# Reshaping a minibinder against bacterial glutathione peroxidase

A tryptophan, with its broad double ring, sits in a loop of our target, a bacterial glutathione peroxidase. The same site offers a glycine-rich stretch, neighboring leucines and a lysine. What should a 63-residue minibinder set against such a surface? Every structure and binding outcome here is computed, and none is supported by experiment.

Target sequence: MSNVHDFTVTALTGAPVDLSQYRGKVMLIVNTASKCGFTPQYKGLEALHQQFGERGLEVLGFPCNQFGGQEPGDADEIGAFCEKNYGVSFSLLEKIDVNGSDAEPLFKYLKHAAPGLLGSEAIKWNFTKFLIRKDGSVFKRYAPQTKPEELTTDIAQLLDE

Starting binder: NLEAELRRLERMIKYLDGVVIDIFQQHADGEIDDVEFERRFDAAHARMMEVHAQKERVEAALQ

Modelled complex:
Amino acid sequence: MSNVHDFTVTALTGAPVDLSQYRGKVMLIVNTASKCGFTPQYKGLEALHQQFGERGLEVLGFPCNQFGGQEPGDADEIGAFCEKNYGVSFSLLEKIDVNGSDAEPLFKYLKHAAPGLLGSEAIKWNFTKFLIRKDGSVFKRYAPQTKPEELTTDIAQLLDE
Amino acid sequence: NLEAELRRLERMIKYLDGVVIDIFQQHADGEIDDVEFERRFDAAHARMMEVHAQKERVEAALQ
Repeated sequence: MSNVHDFTVTALTGAPVDLSQYRGKVMLIVNTASKCGFTPQYKGLEALHQQFGERGLEVLGFPCNQFGGQEPGDADEIGAFCEKNYGVSFSLLEKIDVNGSDAEPLFKYLKHAAPGLLGSEAIKWNFTKFLIRKDGSVFKRYAPQTKPEELTTDIAQLLDE
Repeated sequence: NLEAELRRLERMIKYLDGVVIDIFQQHADGEIDDVEFERRFDAAHARMMEVHAQKERVEAALQ
């Protein structure tokens, strides 16, 4: 019924972001954290942004504190950390929940469209990734341990479609 | 004291983070199947949530 383009989210800065602006672009949507063993993946996500951004890849990082309390800071602290330590220039969104009744509506949609292990919708950990086709449909969900560079072939394929 | 307890809890969280990452890696490497992954992950996650709750209480008491 719906797709990713039907959603409006909030930027880390507080501004609304209507995802319909990304029609025709491939989107990579990731829940993130600053204090996780997977946090070095910010470097790989930035590399994807640099490699594919001009070809139409949009990387959207959503800070989330639900897994191990590994994103406790406010928007200013999160933004400063990402820029200082990893040079992040892709879009960071407001800190959200991804599981439970208060989960961000976008993530409720993503989890339903692309369930994880054993058919479970619940996001298990930081750095779960969703790749979105140009038409807004969900292509694939990737587990936290899947490094951003492992998505390169799928991203290139979707960009050429 | 509360500050020492906070440091202990932070070390426990760092240790449990490593346990979770290892579980994800073992699953990706084929060393454990989906059912064993869920079992180990659920146990580690539950322990992490307990430690985090303790840390929040200690932080509140230090405030």

The binder meets the site with two helices. Helix 1 presents D17, V20, I21, F24, H27 and A28, while helix 2 presents D34, F37, E38, F41, H45, M48 and H52. Each step mutates the reference, meaning the best design so far, and is judged against it.

## Step 1: D17T+F24W

What happens when helix 1 trades an aspartate for threonine and a phenylalanine for tryptophan?

Prediction: Computed affinity is far lower. In the reference, binder D17 hydrogen-bonds to the target's Q70 and G37 backbone. Binder F24 nestles among target F38, K124, W125, P144 and Q145, with a backbone hydrogen bond to Q145. The variant cannot be placed reliably, so either mutation could be responsible. We keep the starting design.

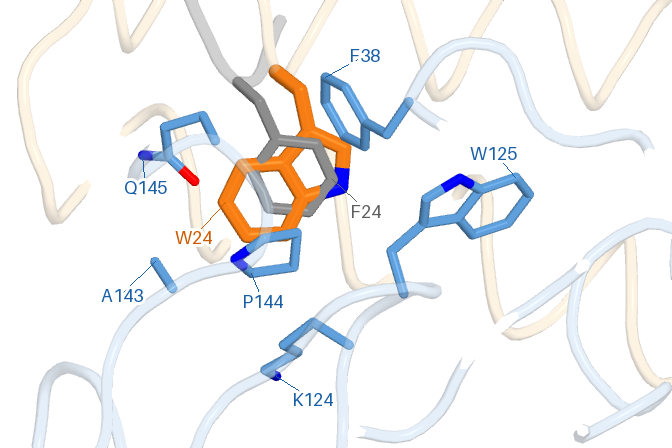
F24W, with the old side chain gray, the new one orange, and target residues including F38, W125 and Q145 blue. Dashes in these pictures mark polar contacts in a single prediction; the discussion ignores those that don't recur across predictions.

## Step 2: F24W+F41W

Suppose a phenylalanine on each helix becomes tryptophan: which way does the design move?

Prediction: It is expected to be a weaker binder. The original binder rings, F24 and F41, both lie against target K124 and W125. Larger rings may crowd that shared surface, though the variant yields no dependable arrangement in which to check.

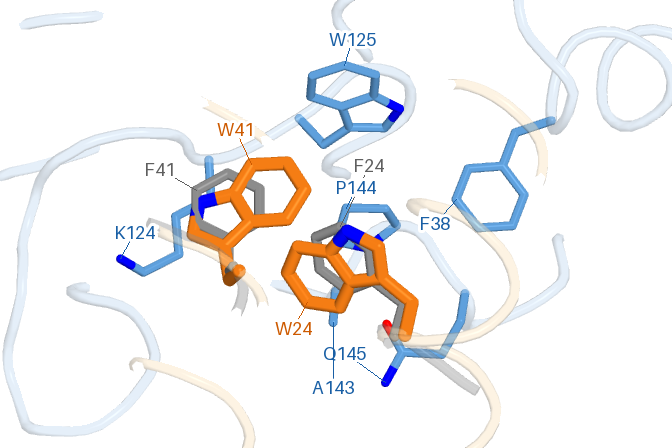
F24W+F41W near target F38, K124, W125 and Q145.

## Step 3: F24I+D34A

How about isoleucine at position 24, with alanine at 34 on helix 2?

Prediction: This pair is predicted to destabilize the complex. It replaces the flat ring beside target F38 and W125 with a branched chain, and trims binder D34, which rests against target L117 and L118. Lost surface contact is a plausible cause, but the new contacts are uncertain.

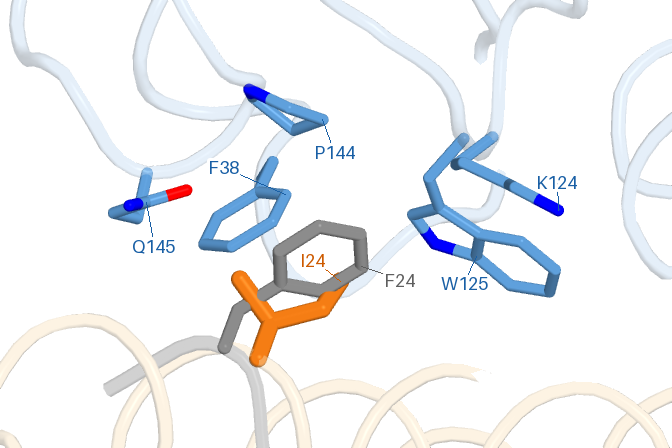
F24I among target F38, W125, P144 and Q145.

## Step 4: F24Q+H45D

What follows if two binder rings give way to glutamine and aspartate?

Prediction: Modelled affinity is much lower. Binder F24 and H45 both touch target W125 in the reference. An amide and a carboxylate are costly to withdraw from water, so they probably make poor covers for a tryptophan. Where this variant sits remains unresolved.

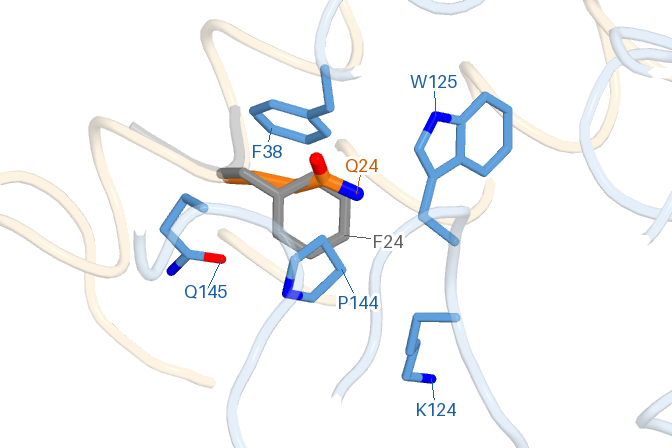
F24Q, with the variant overlaid on the earlier design's pose, beside target F38, W125 and Q145.

## Step 5: D17K+E38L

What if we reverse one negative charge on the binder and remove another?

Prediction: A weaker binder is expected. Leucine cannot reproduce the salt bridge from binder E38 to target K124, and lysine cannot accept hydrogen bonds as D17 can near target G37 and Q70. Either loss might matter, and no trustworthy geometry emerges to separate them.

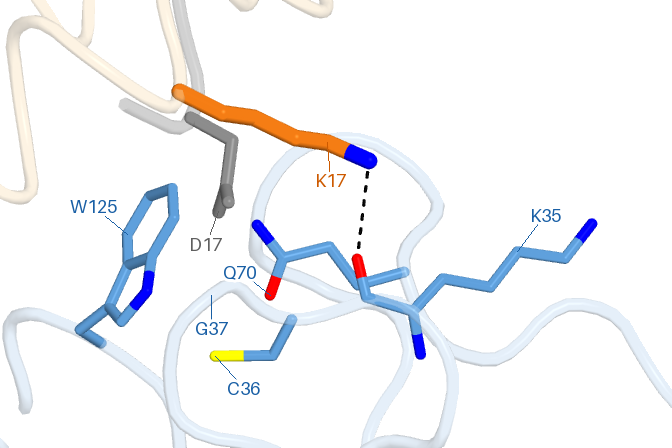
D17K near target K35, C36, G37 and Q70.

## Step 6: I13L+H45M

What do leucine at 13 on helix 1 and methionine at 45 on helix 2 do?

Prediction: Computed affinity is higher. Binder M45 lies against target W125, as the histidine does, and its flexible, nonpolar chain may fit the ring more comfortably. Binder I13 only grazes target G68, and L13 makes no lasting contact. The gain comes even though binder H52 loses its hydrogen bond to the G68 backbone. Neither mutation is tested alone, and both enter the new reference.

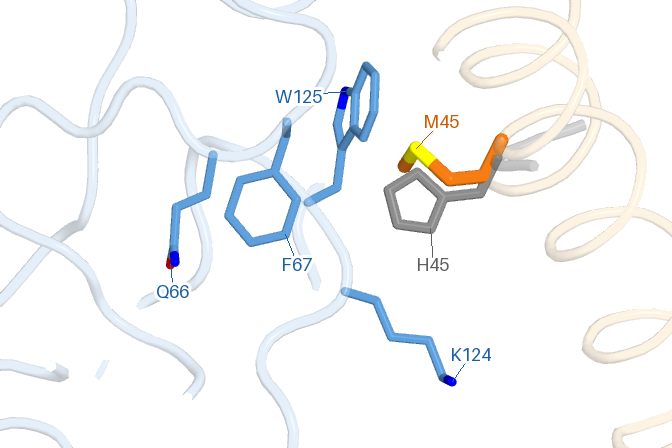
H45M beside target F67, K124 and W125.

## Step 7: F24L+D34F

Where do we land with leucine at position 24 and phenylalanine at 34?

Prediction: The mutations are predicted to destabilize the complex severely. Leucine keeps position 24 hydrophobic but lacks the aromatic face that meets target F38 and W125. At 34, a bulky ring replaces the short aspartate next to target L117 and L118. Shape may be the trouble at either spot, but the binder's placement is too uncertain to tell.

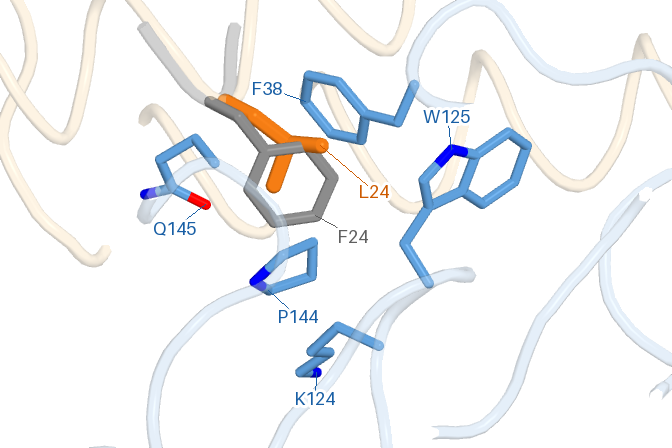
F24L with target F38, W125, P144 and Q145.

## Step 8: I21L+E38Q

Do two conservative mutations, one on each helix, make a difference?

Prediction: Yes, expected affinity is lower. Binder L21 keeps the isoleucine's contacts with target G37 and F38. Binder Q38 hydrogen-bonds to target K124, but gives up the glutamate's salt bridge and its contact with target L118. The missing charge is a likely explanation, although the leucine may contribute.

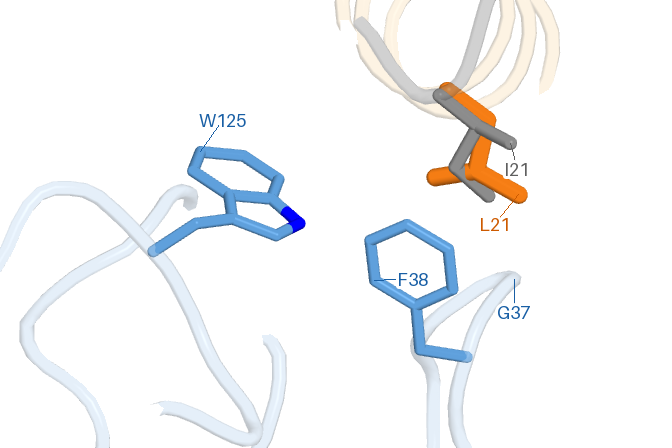
I21L next to target G37, F38 and W125.

## Step 9: E38G+M48I

How does helix 2 respond to glycine at 38 and isoleucine at 48?

Prediction: This should be a far weaker binder, according to the model, and it has no reliable bound position. Glycine removes the charge partner of target K124 and tends to loosen helices. Isoleucine may lack the reach that lets binder M48 touch both G68 and W125 on the target.

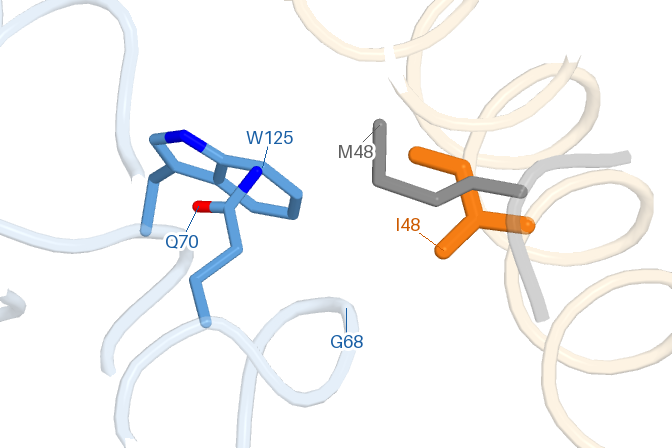
M48I near target G68, Q70 and W125.

## Step 10: M45F+H52Y

And if helix 2 takes phenylalanine at 45 and tyrosine at 52?

Prediction: Together they are predicted to stabilize the complex. Binder F45 keeps the methionine's contact with target W125 and also reaches F67. Binder Y52 covers target G68 and G69, where the reference histidine meets only G69. Glycines leave the backbone exposed to flat rings, so broader coverage at either position could explain the gain. Both mutations carry forward.

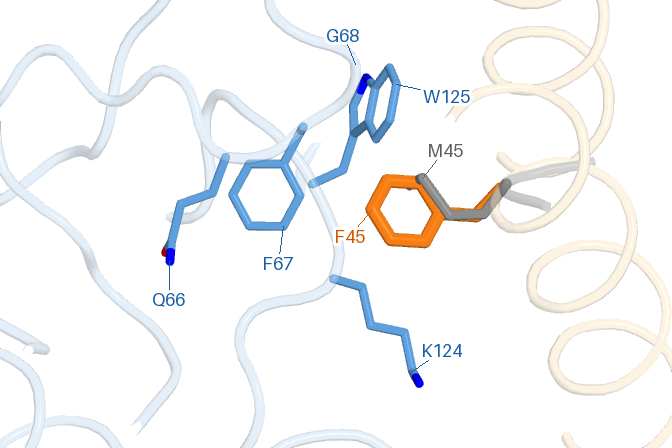
M45F with target F67, G68 and W125.

## Step 11: F37W+E38I

What comes of placing tryptophan and isoleucine side by side on helix 2?

Prediction: Modelled affinity is far lower. Binder W37 meets target L117 and K124, just as F37 does. Binder I38 stays against target L118, but the salt bridge to K124 disappears. That echoes step 8 and suggests the charge matters, though the larger ring could carry its own cost.

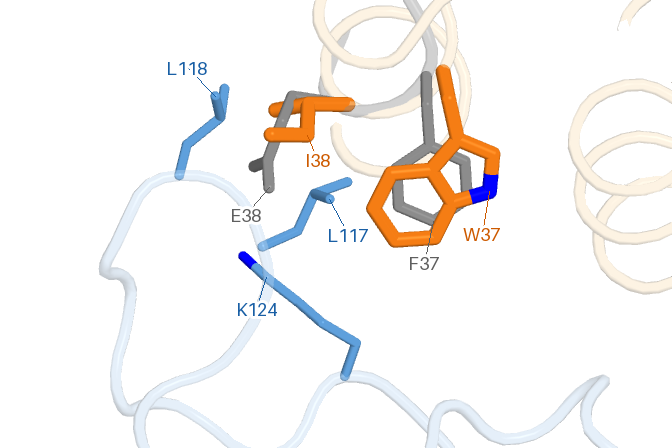
F37W+E38I beside target L117, L118 and K124.

## Step 12: D17F+F41Q

What if the binder gains a phenylalanine at 17 and exchanges the one at 41 for glutamine?

Prediction: We expect a much weaker binder. In the reference, D17 touches target C36 and hydrogen-bonds to G37 and Q70, bonds that a phenyl ring cannot make. Glutamine at 41 removes an aromatic surface from beside target K124 and W125. Both losses are plausible causes, with no settled structure to confirm either.

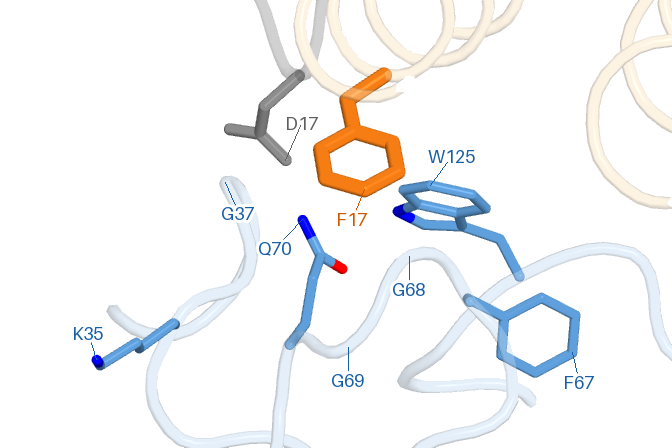
D17F near target K35, G37, F67 and Q70.

## Step 13: V20I+M49Q

How do isoleucine at 20 on helix 1 and glutamine at 49 on helix 2 fare?

Prediction: The variant is expected to be a stronger binder. Binder I20 keeps the valine's contact with target W125 and offers a little more nonpolar surface. Where binder M49 merely brushes target Q66 and G68, Q49 hydrogen-bonds to the G68 backbone. A closer fit, the new bond or both may help, and this design becomes the reference.

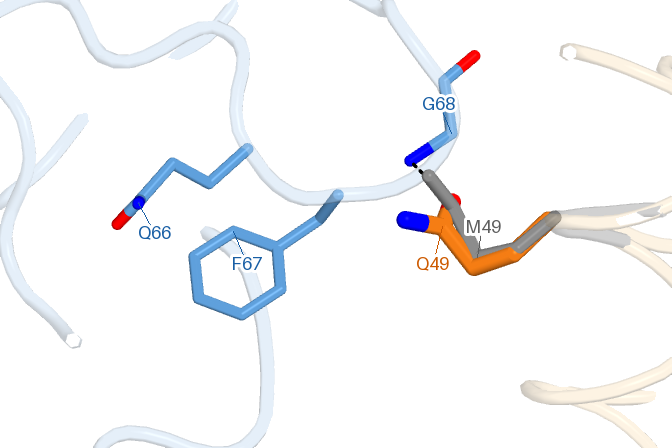
M49Q alongside target Q66, F67 and G68.

## Step 14: I20W+Y52S

What happens if position 20 grows to tryptophan while 52 shrinks to serine?

Prediction: Computed affinity is much lower, and the bound arrangement is uncertain. Tryptophan may overfill the space where binder I20 meets target W125. Serine, meanwhile, is probably too small to cover target G68 and G69 as tyrosine does. The reference stands.

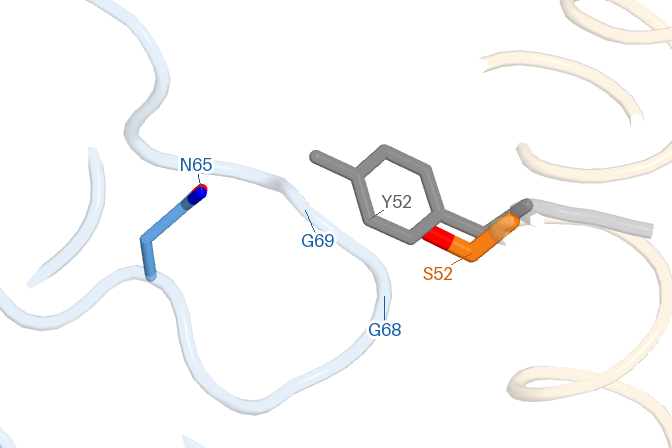
Y52S near target N65, G68 and G69.

## Step 15: F37D+M48Q

Suppose two nonpolar residues on helix 2 turn polar: what then?

Prediction: The complex is predicted to be greatly destabilized, despite new polar bonds. Binder D37 still touches target L117 and forms a salt bridge with K124, where F37 simply leans on it. Binder Q48 retains the methionine's contacts with target G68 and W125 and hydrogen-bonds to the G68 backbone.

Elsewhere, however, binder Q49 loses its own bond to G68, and binder D17 and E38 lose touch with target C36 and L117, respectively. The new bonds apparently cannot repay these losses and the cost of burying polar groups.

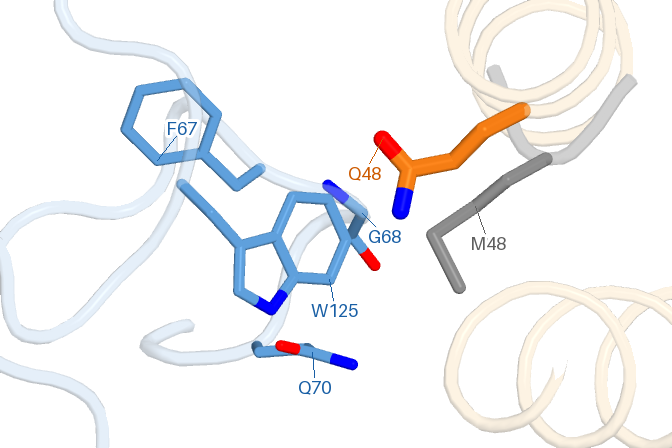
M48Q among target F67, G68, Q70 and W125.

## Step 16: I20M+Y52K

What do long, flexible side chains bring to binder positions 20 and 52?

Prediction: They give a far lower predicted affinity. Binder M20 still meets target W125, but K52 only skims target N65, G68 and G69, where tyrosine lies against the glycines. Binder M48 also loses contact with G68, and the Q49 hydrogen bond goes. This suggests a looser hold on the whole glycine-rich loop.

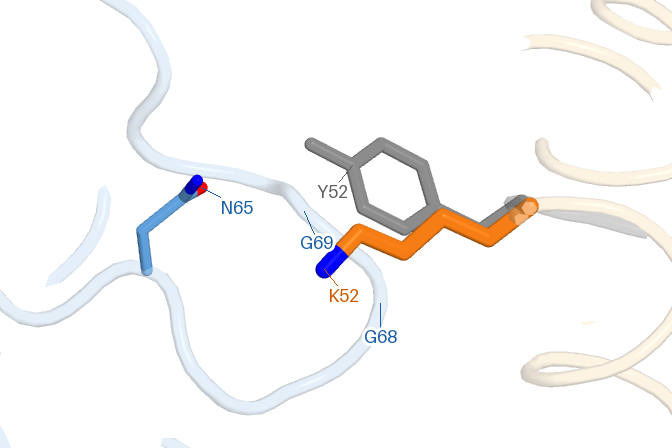
Y52K beside target N65, G68 and G69.

## Step 17: F24N+F45E

How does the binder do with asparagine at 24 and glutamate at 45?

Prediction: It is expected to bind far more weakly. Both reference phenylalanines touch target W125, with F24 extending to target F38 and F45 to target F67. The variant's contacts cannot be assigned with confidence, but as in step 4, polar replacements seem ill suited to these aromatic neighbors.

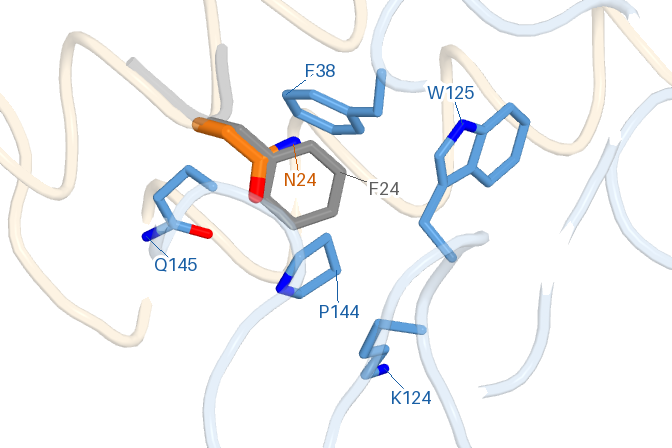
F24N with target F38, W125, P144 and Q145.

## Step 18: F41W+F45L

What results from tryptophan at 41 and leucine at 45, one helical turn apart?

Prediction: Modelled affinity is lower. Binder W41 stays against target K124 and adds a hydrogen bond to its backbone, but loses the phenylalanine's contact with W125. Binder L45 keeps target W125 and no longer reaches F67. Elsewhere, binder F24 gains contact with target K124, while binder E38 parts from target L117. Reduced aromatic contact may outweigh the additions, and neither mutation is kept.

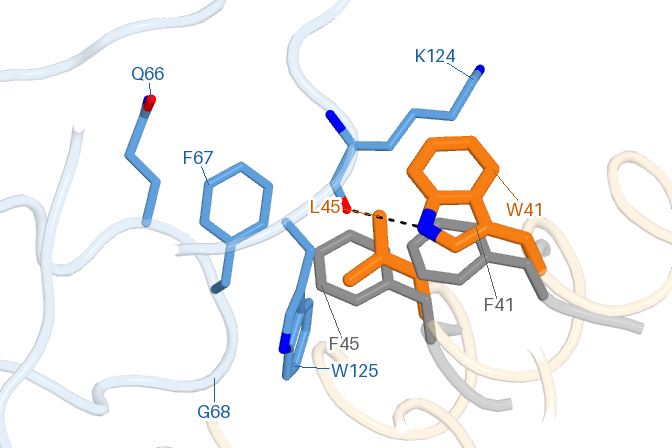
F41W+F45L near target F67, K124 and W125.

## The resulting design

The best design is the reference from step 13. It carries I13L+V20I+H45F+M49Q+H52Y relative to the start, with much higher predicted affinity and a confidently modelled interface.

Final binder: NLEAELRRLERMLKYLDGVIIDIFQQHADGEIDDVEFERRFDAAFARMQEVYAQKERVEAALQ

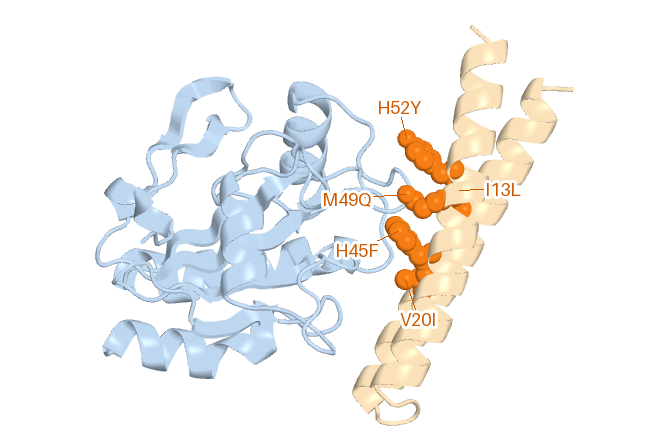
The whole final complex, with the target pale blue, the binder pale orange, and side chains that differ from the start as orange spheres.

## What does this target want from a binder?

The predictions favor a nonpolar collar around target W125, built from binder I20, F24, F41, F45 and M48, with I21 against target F38 and F37 against target L117. Phenylalanine appears especially well suited to position 24, since every pair that replaces it lowers predicted affinity, whether the substitute is larger, aliphatic or polar. Along the target's glycine-rich loop, the favored designs offer a flat tyrosine at 52 and a hydrogen-bonding glutamine at 49.

The predictions also favor keeping two acidic binder residues: D17 for target G37 and Q70, and E38 for target K124. Because the mutations come in pairs, each single-position preference remains an inference. On that evidence, avoid removing those acids, introducing tryptophan at 20, 24, 37 or 41, or making the collar around W125 polar, even when that adds a hydrogen bond.